User: The target is a bacterial HTH marR-type domain-containing protein: MSKPLTEMVELIFEYYPRVRKSFRNLVSIKDVPISMTQLTCLNILDKNEYLSMTELANDLNMSNQQLTKVVDVLVGFDMAERYVDPNNRRKICAKVTPHGRETLAALKSEVNRKLTFVLRKASDEDVDKLYESINCFAVFFGYDKD

The starting minibinder is: SLKFFMQPGNPLAPAAFFYMLFQKGMEYLEEIDEDESLSEEEKEEMKREFKEFMRKLIRALMRDLMLGQ

The two are predicted to dock like this:
């Protein structure tokens, strides 16, 4: 296996567990009572005006039964609501509520504050490298929608 | 260096990780281009296959971050 490929594998095994932990700490809010999975579901609903329960389950790679439990929690906190598709009475859909959007906005604000705090300690050169690489990554590989 | 961002608790660790992963992918694409034993058609096929692999890998890692697999 080529040296760059070997180094990619080593990079994943050495650092990815820390990356997972750092990401979860970044996107958590202590006073927000929902899980990472529930939060991810809510974010998908906010970015899409209209999703059926089946489409949402496929996007989250979970069974319809698993998704029902996730959406039940969000509905219970008034962060999402279900409705019947007016053009197809057998099609149940979900959408984000104003409270759900407010919760996501609070999370984004907290994420921004945490990132800004660390960026102030980083060198301008390292910050420039991260910024340039994110832009190149999005353009070159077409992953900007993920 | 960007490894500083990989310290426990650093909120920029995900960005730094994907940057370093992307850089290794670019190094492999250059290695393919520099391989004189490959025809131009073979180089293009290998690069196309590798870019698709990277897309799948990045999606899998992002999905794991978002869903907590």
């Amino acid at each position: 296996m080529s040296k760059p490929l070997t180094e990619m594998v080593e990079l994943i095994f050495e650092y990815y567990p820390r990356v997972r932990k750092s990401f979860r700490n970044l996107v958590s809010i202590k006073d927000v009572p929902i899980s990472m999975t529930q939060l991810t579901c809510l974010n998908i609903l906010d970015k899409n005006e209209y999703l059926s329960m089946t489409e949402l389950a496929n996007d989250l790679n979970m069974s319809n039964q698993q998704l029902t439990k996730v959406v039940d929690v969000l509905v219970g906190f008034d962060m999402a609501e279900r409705y019947v598709d007016p053009n197809n009475r057998r099609k149940i859909c979900a959408k984000v509520t104003p409270h759900g959007r407010e919760t996501l906005a609070a999370l984004k604000s907290e994420v921004n504050r945490k990132l800004t705090f660390v960026l102030r300690k980083a060198s301008d050169e390292d910050v420039d490298k991260l910024y340039e690489s994110i832009n190149c990554f999005a353009v070159f590989f077409g992953y900007d929608k993920d | 260096s960007l490894k500083f961002f990989m310290q426990p608790g650093n909120p920029l660790a995900p960005a730094a990780f994907f940057y370093m992963l992307f850089q290794k992918g670019m190094e492999y694409l250059e290695e393919i281009d520099e391989d004189e034993s490959l025809s131009e058609e073979e180089k293009e096929e290998m690069k196309r296959e590798f870019k698709e692999f990277m897309r799948k890998l990045i999606r899998a890692l992002m999905r794991d971050l978002m869903l907590g697999q």

How does it sit?

Advisor: The binder's opening loop lies against target V118, A122 and L130. Its first helix meets target L11, V19 and F140, its second crosses target Y16 and R20, and its tail reaches target T40 and L60. All structures and outcomes here are computed, with no experiments behind them.

User: With that as the baseline, what do the binder mutations M20I and Y28M do?

Advisor: M20 touches target L11, and Y28 target S2 and L5. The model finds binding about as likely, so the baseline stays. I20 keeps L11 while M28 keeps only S2, suggesting some tolerance here.

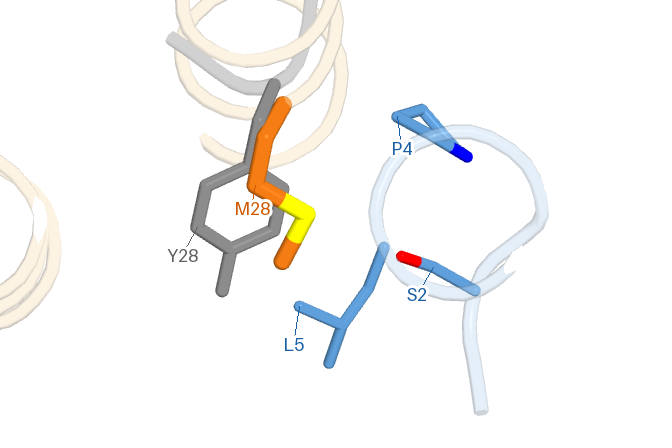
Y28M beside target S2, P4 and L5, with the old side chain gray, the new one orange and target residues blue. Throughout, dashed lines are the polar contacts of just the one model drawn; the text goes by what most predictions agree on, which may be fewer bonds.

User: What about F17V with E31M?

Advisor: F17 sits among target L11, I12, Y16 and V19, and E31 hydrogen-bonds to target S2. This variant is much less likely to bind, by the model. It cannot be placed reliably, so an underfilled pocket around valine is only a guess.

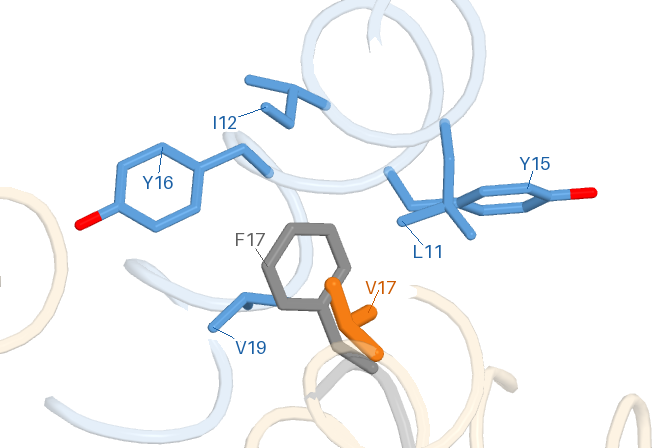
F17V with target L11, I12, Y16 and V19.

User: And F17H with M26I?

Advisor: F17 fills that hydrophobic patch, and M26 touches target F140. Predicted binding becomes less likely. H17 hydrogen-bonds to the target's L11 backbone but loses I12, and I26 finds no lasting partner. A polar ring may suit the patch poorly.

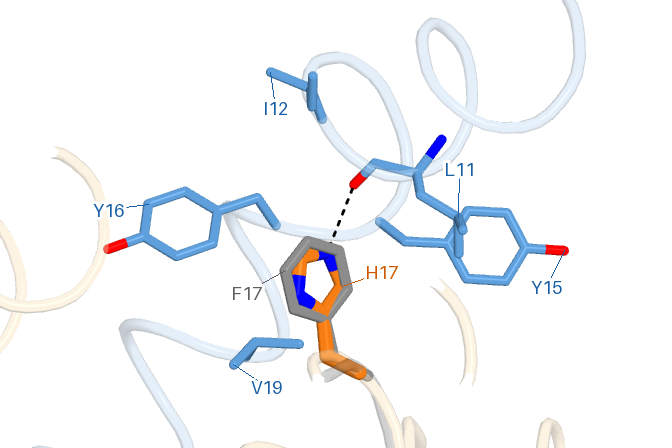
F17H with target L11, I12, Y16 and V19.

User: How do M6Y and D64W fare?

Advisor: M6 touches target Y15, while D64 hydrogen-bonds to target Y16 and forms a salt bridge with R20. The model rates binding less likely. Y6 keeps Y15, but W64 only grazes its partners, so the lost polar bonds are the probable cost.

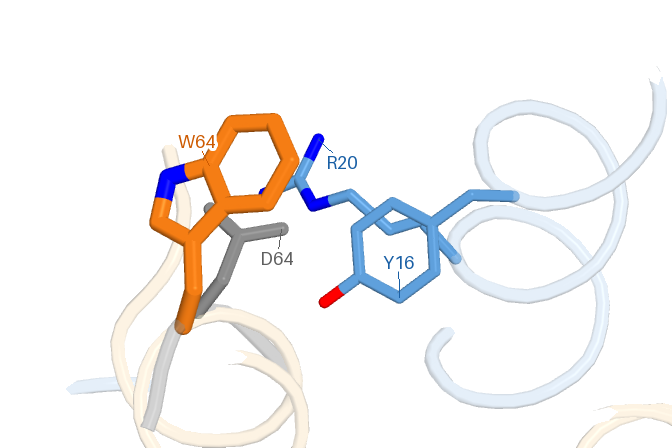
D64W beside target Y16 and R20.

User: P11I and I58M?

Advisor: P11 rests on target L26, L115 and V118, and I58 on target F137. Binding is less likely in the prediction, although I11 adds target K114 and M58 adds F141. Those gains don't explain the result; proline's rigidity may matter.

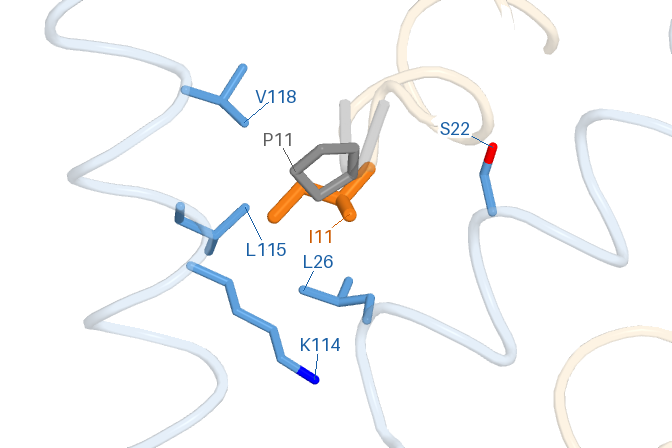
P11I among target L26, K114, L115 and V118.

User: What about L2H and K3F?

Advisor: L2 touches target L130, and K3 only brushes target Y15. This variant is more likely to bind, by the model, and becomes the baseline. H2 has no stable contact, but F3 lies against target D126, K129 and L130, and binder F4 gains target A122. The new ring plausibly seats the loop by covering leucine and the carbon stretches of the charged side chains.

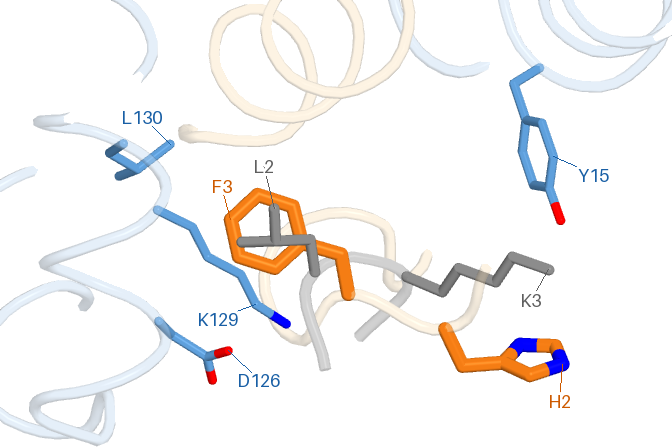
K3F and L2H with target Y15, D126, K129 and L130.

User: And F4N with L61E?

Advisor: F4 touches target A122 and D126, while L61 contacts target Y16 through its side chain and a backbone hydrogen bond. The modelled chance of binding drops sharply, and no dependable placement emerges. Either polar replacement could disrupt hydrophobic packing.

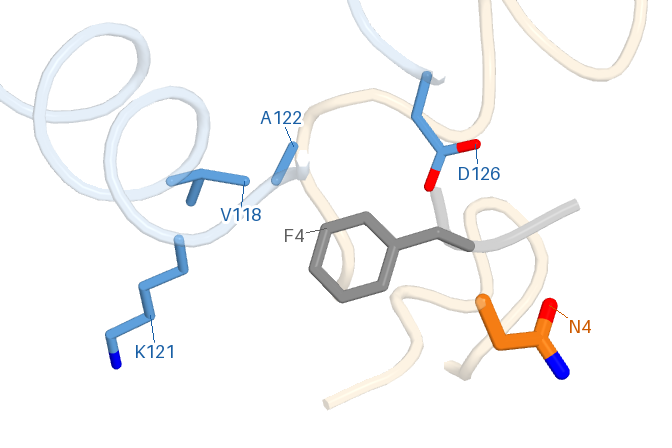
F4N with target V118, K121, A122 and D126.

User: What happens with F5R and P14Y?

Advisor: F5 nestles among target V118, L119, A122, D126 and L130, and P14 meets target V19 and F23. The model makes binding far less likely. R5 holds none of those contacts, Y14 keeps only F23, and neighboring loop contacts shift. Charge in a greasy site, or bulk in a tight one, could be responsible.

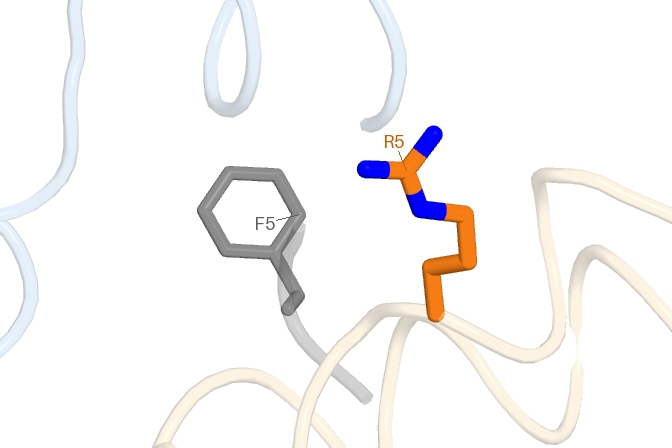
F5R, with the old binder laid onto the new pose.

User: M26I and L67M?

Advisor: M26 touches target V139 and F140, and L67 target T40 and L60. Binding is predicted to be more likely, so both mutations join the baseline. I26 adds target C136, while M67 adds target T37 and a backbone hydrogen bond to R24. Binder R63 also bonds to the backbone of target L60 and N61. The tail may be better anchored. I26 lacked steady contacts alongside F17H, so its fit seems to depend on context.

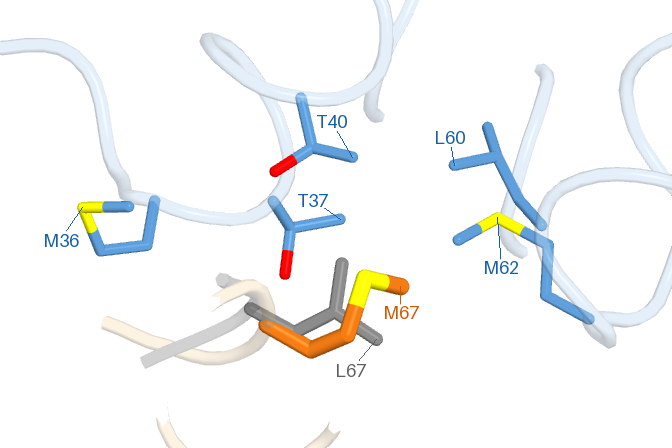
L67M among target M36, T37, T40 and L60.

User: How about M67Y and Q69V?

Advisor: M67 lies against target T37, T40 and L60, and Q69 skims target R24, S35 and M36. The pair is much less likely to bind, by the model. Y67 bonds to the target's D59 backbone but loses T37 and R24, and V69 stays peripheral. Binder R63 loses its bonds too, suggesting the ring displaces the tail.

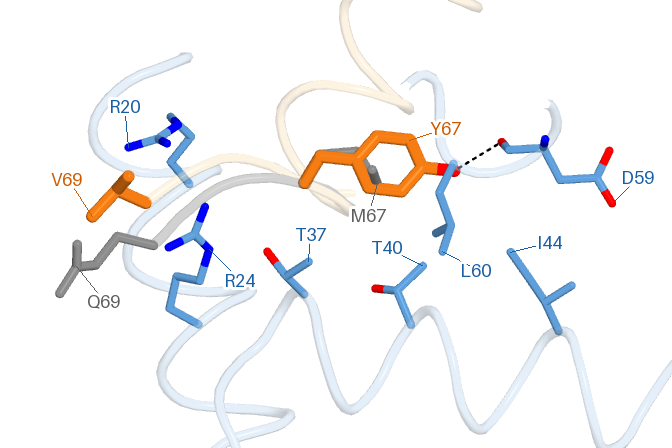
M67Y and Q69V with target R24, T37, T40, D59 and L60.

User: F3Y with D64Y?

Advisor: F3 covers target D126, K129 and L130, and D64 bonds to target Y16, R20 and R24. Predicted binding is far less likely. Y3 leaves its patch and merely brushes target Y15, while Y64 stays against Y16 without the salt bridge. Both losses may contribute.

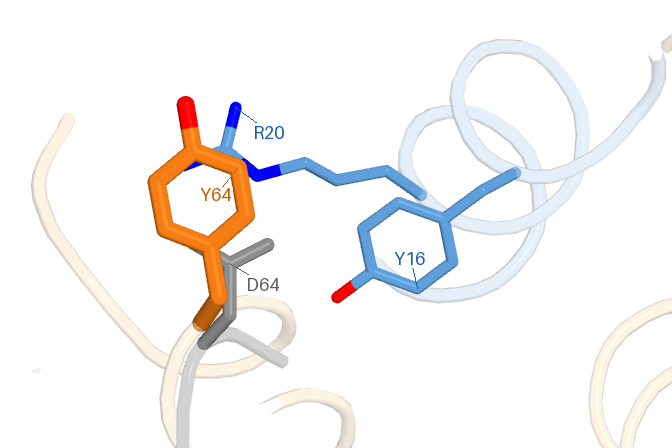
D64Y beside target Y16 and R20.

User: What do A15S and L29T do?

Advisor: A15 lightly touches target L130, and L29 rests on target F140. They leave binding much less likely in the model. S15 skims target L130 and S133, T29 loses F140, and binder I26 loses its contacts as well. The smaller, polar threonine may loosen this hydrophobic cluster.

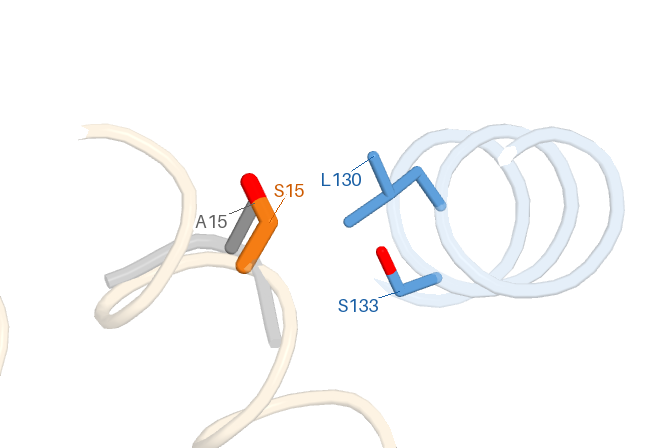
A15S beside target L130 and S133.

User: And F17L with F22H?

Advisor: F17 contacts target L11, I12, Y16 and V19, and F22 target C136, F137 and F140. The model judges this variant less likely to bind. L17 loses I12 and H22 loses F137, so phenylalanine probably fills these sites more fully.

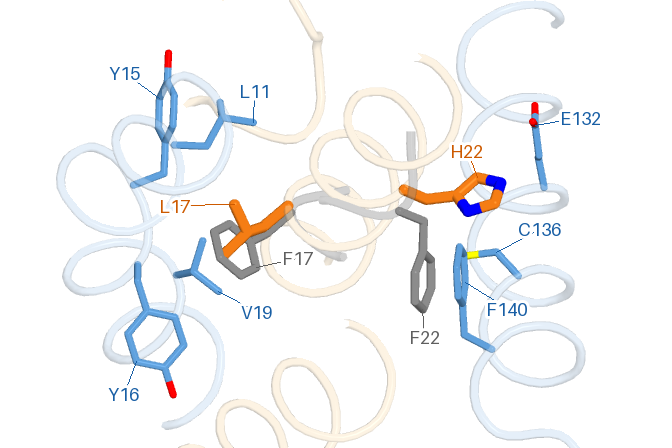
F17L and F22H with target L11, Y16, V19, C136 and F140.

User: M54A and D64S?

Advisor: M54 spans target M8 and F140, and D64 pairs with target R20. The predicted likelihood of binding falls steeply. A54 loses M8, and binder I26 comes away from the target. S64 hydrogen-bonds to target Y16 and R20 but carries no charge. A cavity and a missing salt bridge are both plausible causes.

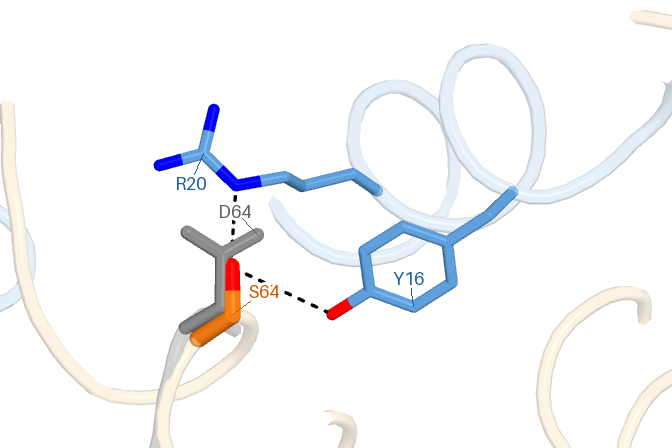
D64S beside target Y16 and R20.

User: What about M20Y and D64V?

Advisor: M20 touches target L11, and D64 bonds to target Y16, R20 and R24. By the model, binding is far less likely. Y20 only grazes target L11 and K129, while V64 touches Y16 and R20 without bonding. This again points to the carboxylate, though D64 has not changed alone.

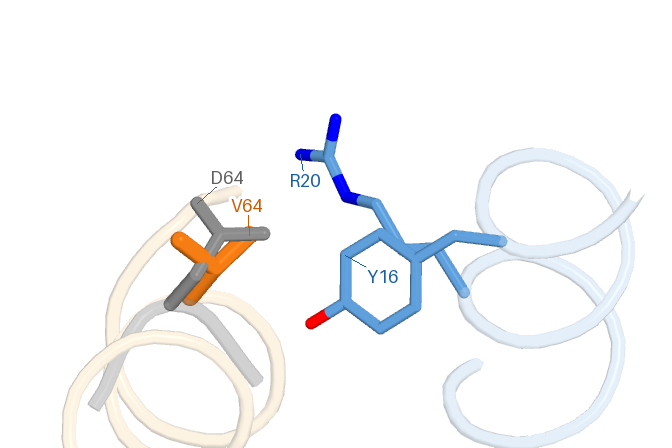
D64V beside target Y16 and R20.

User: Y19M with E31R?

Advisor: Y19 lies along target K129, E132 and S133, hydrogen-bonding to E132, and E31 bonds to target S2. This variant comes out less likely to bind in the prediction. M19 keeps K129 and S133, and R31 moves to target P4. Losing both hydrogen bonds may be the cost.

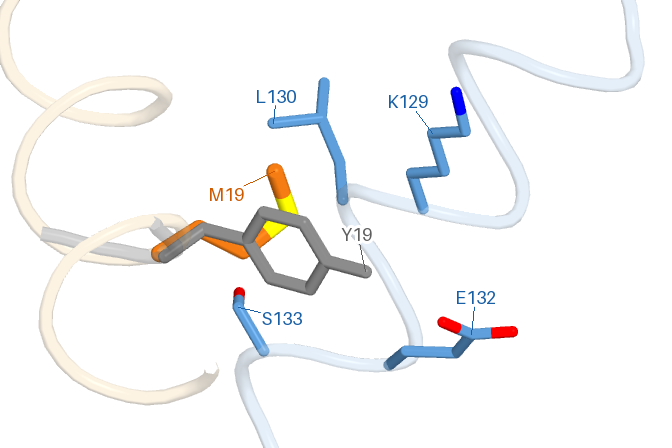
Y19M with target K129, L130, E132 and S133.

User: How do P14S and E31M fare?

Advisor: P14 fits against target V19 and F23, and E31 bonds to target S2. The model finds binding much less likely. S14 hardly reaches its partners, and M31 touches target S2 and P4 without the hydrogen bond. Proline's compact nonpolar ring probably suits its site better, but either mutation could matter.

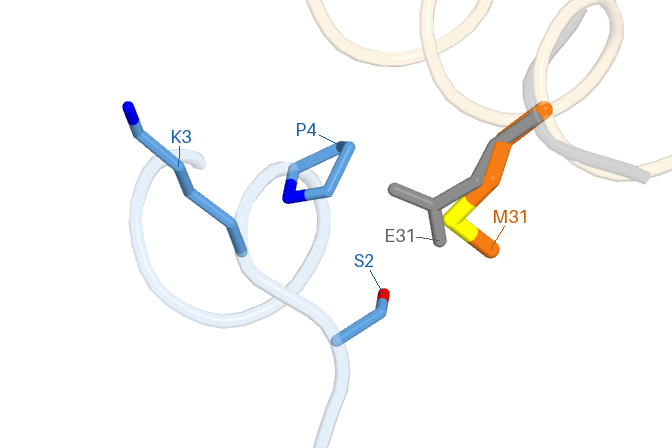
E31M beside target S2, K3 and P4.

User: And F22L with M67L?

Advisor: F22 meets target C136, F137 and F140, and M67 target T37, T40 and L60. Modelled binding becomes less likely. L22 keeps its partners, but the restored L67 holds only T37, and binder G68 loses its backbone bonds to target S35, M36 and T37. Methionine may position the tail better.

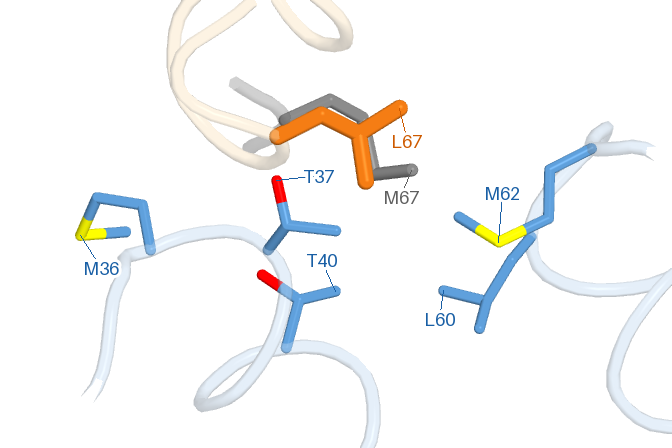
M67L among target M36, T37, T40 and L60.

User: F3Y and Y28W?

Advisor: F3 covers target D126, K129 and L130, and Y28 touches target S2 and L5. The variant is less likely to bind, by the model. W28 keeps both partners, though binder E31 loses its bond to S2. Y3 again leaves its patch, suggesting the added hydroxyl fits poorly.

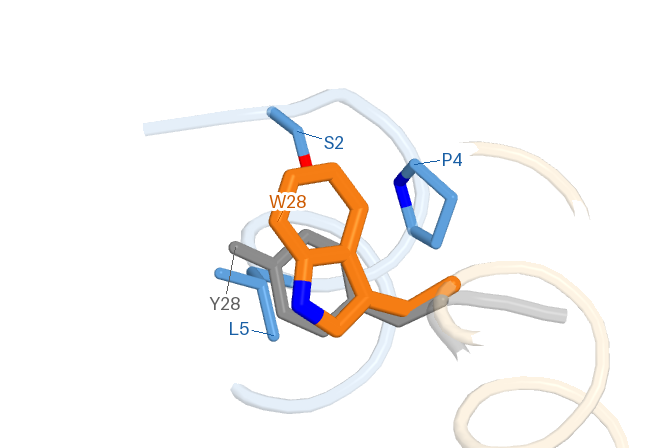
Y28W beside target S2, P4 and L5.

User: Which design is best overall?

Advisor: The baseline carrying L2H, K3F, M26I and L67M, which the model finds far more likely to bind than the start: SHFFFMQPGNPLAPAAFFYMLFQKGIEYLEEIDEDESLSEEEKEEMKREFKEFMRKLIRALMRDLMMGQ

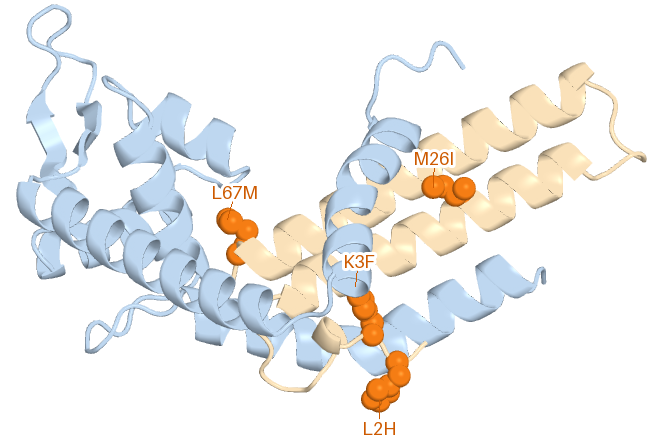
The final complex, with the target pale blue, the binder pale orange and side chains that differ from the start as orange spheres.

User: What does this target want from a binder?

Advisor: Because the mutations come in pairs, each position's role is an inference. The predictions favor a broad hydrophobic face: binder F3, F4 and F5 along the target stretch from V118 to L130, compact prolines at 11 and 14, and F17 in the patch around target I12 and V19. They also favor nonpolar side chains around target F140, supplied by binder F22, I26, L29 and M54, and a flexible methionine at 67 against target T37, T40 and L60.

Among polar contacts, the predictions favor an aspartate at binder position 64 facing target Y16 and R20, and hydrogen bonds from binder Y19 and E31 to target E132 and S2. They disfavor polar or smaller replacements in the hydrophobic clusters, tyrosine at binder positions 3 or 67, and removing the charge at 64.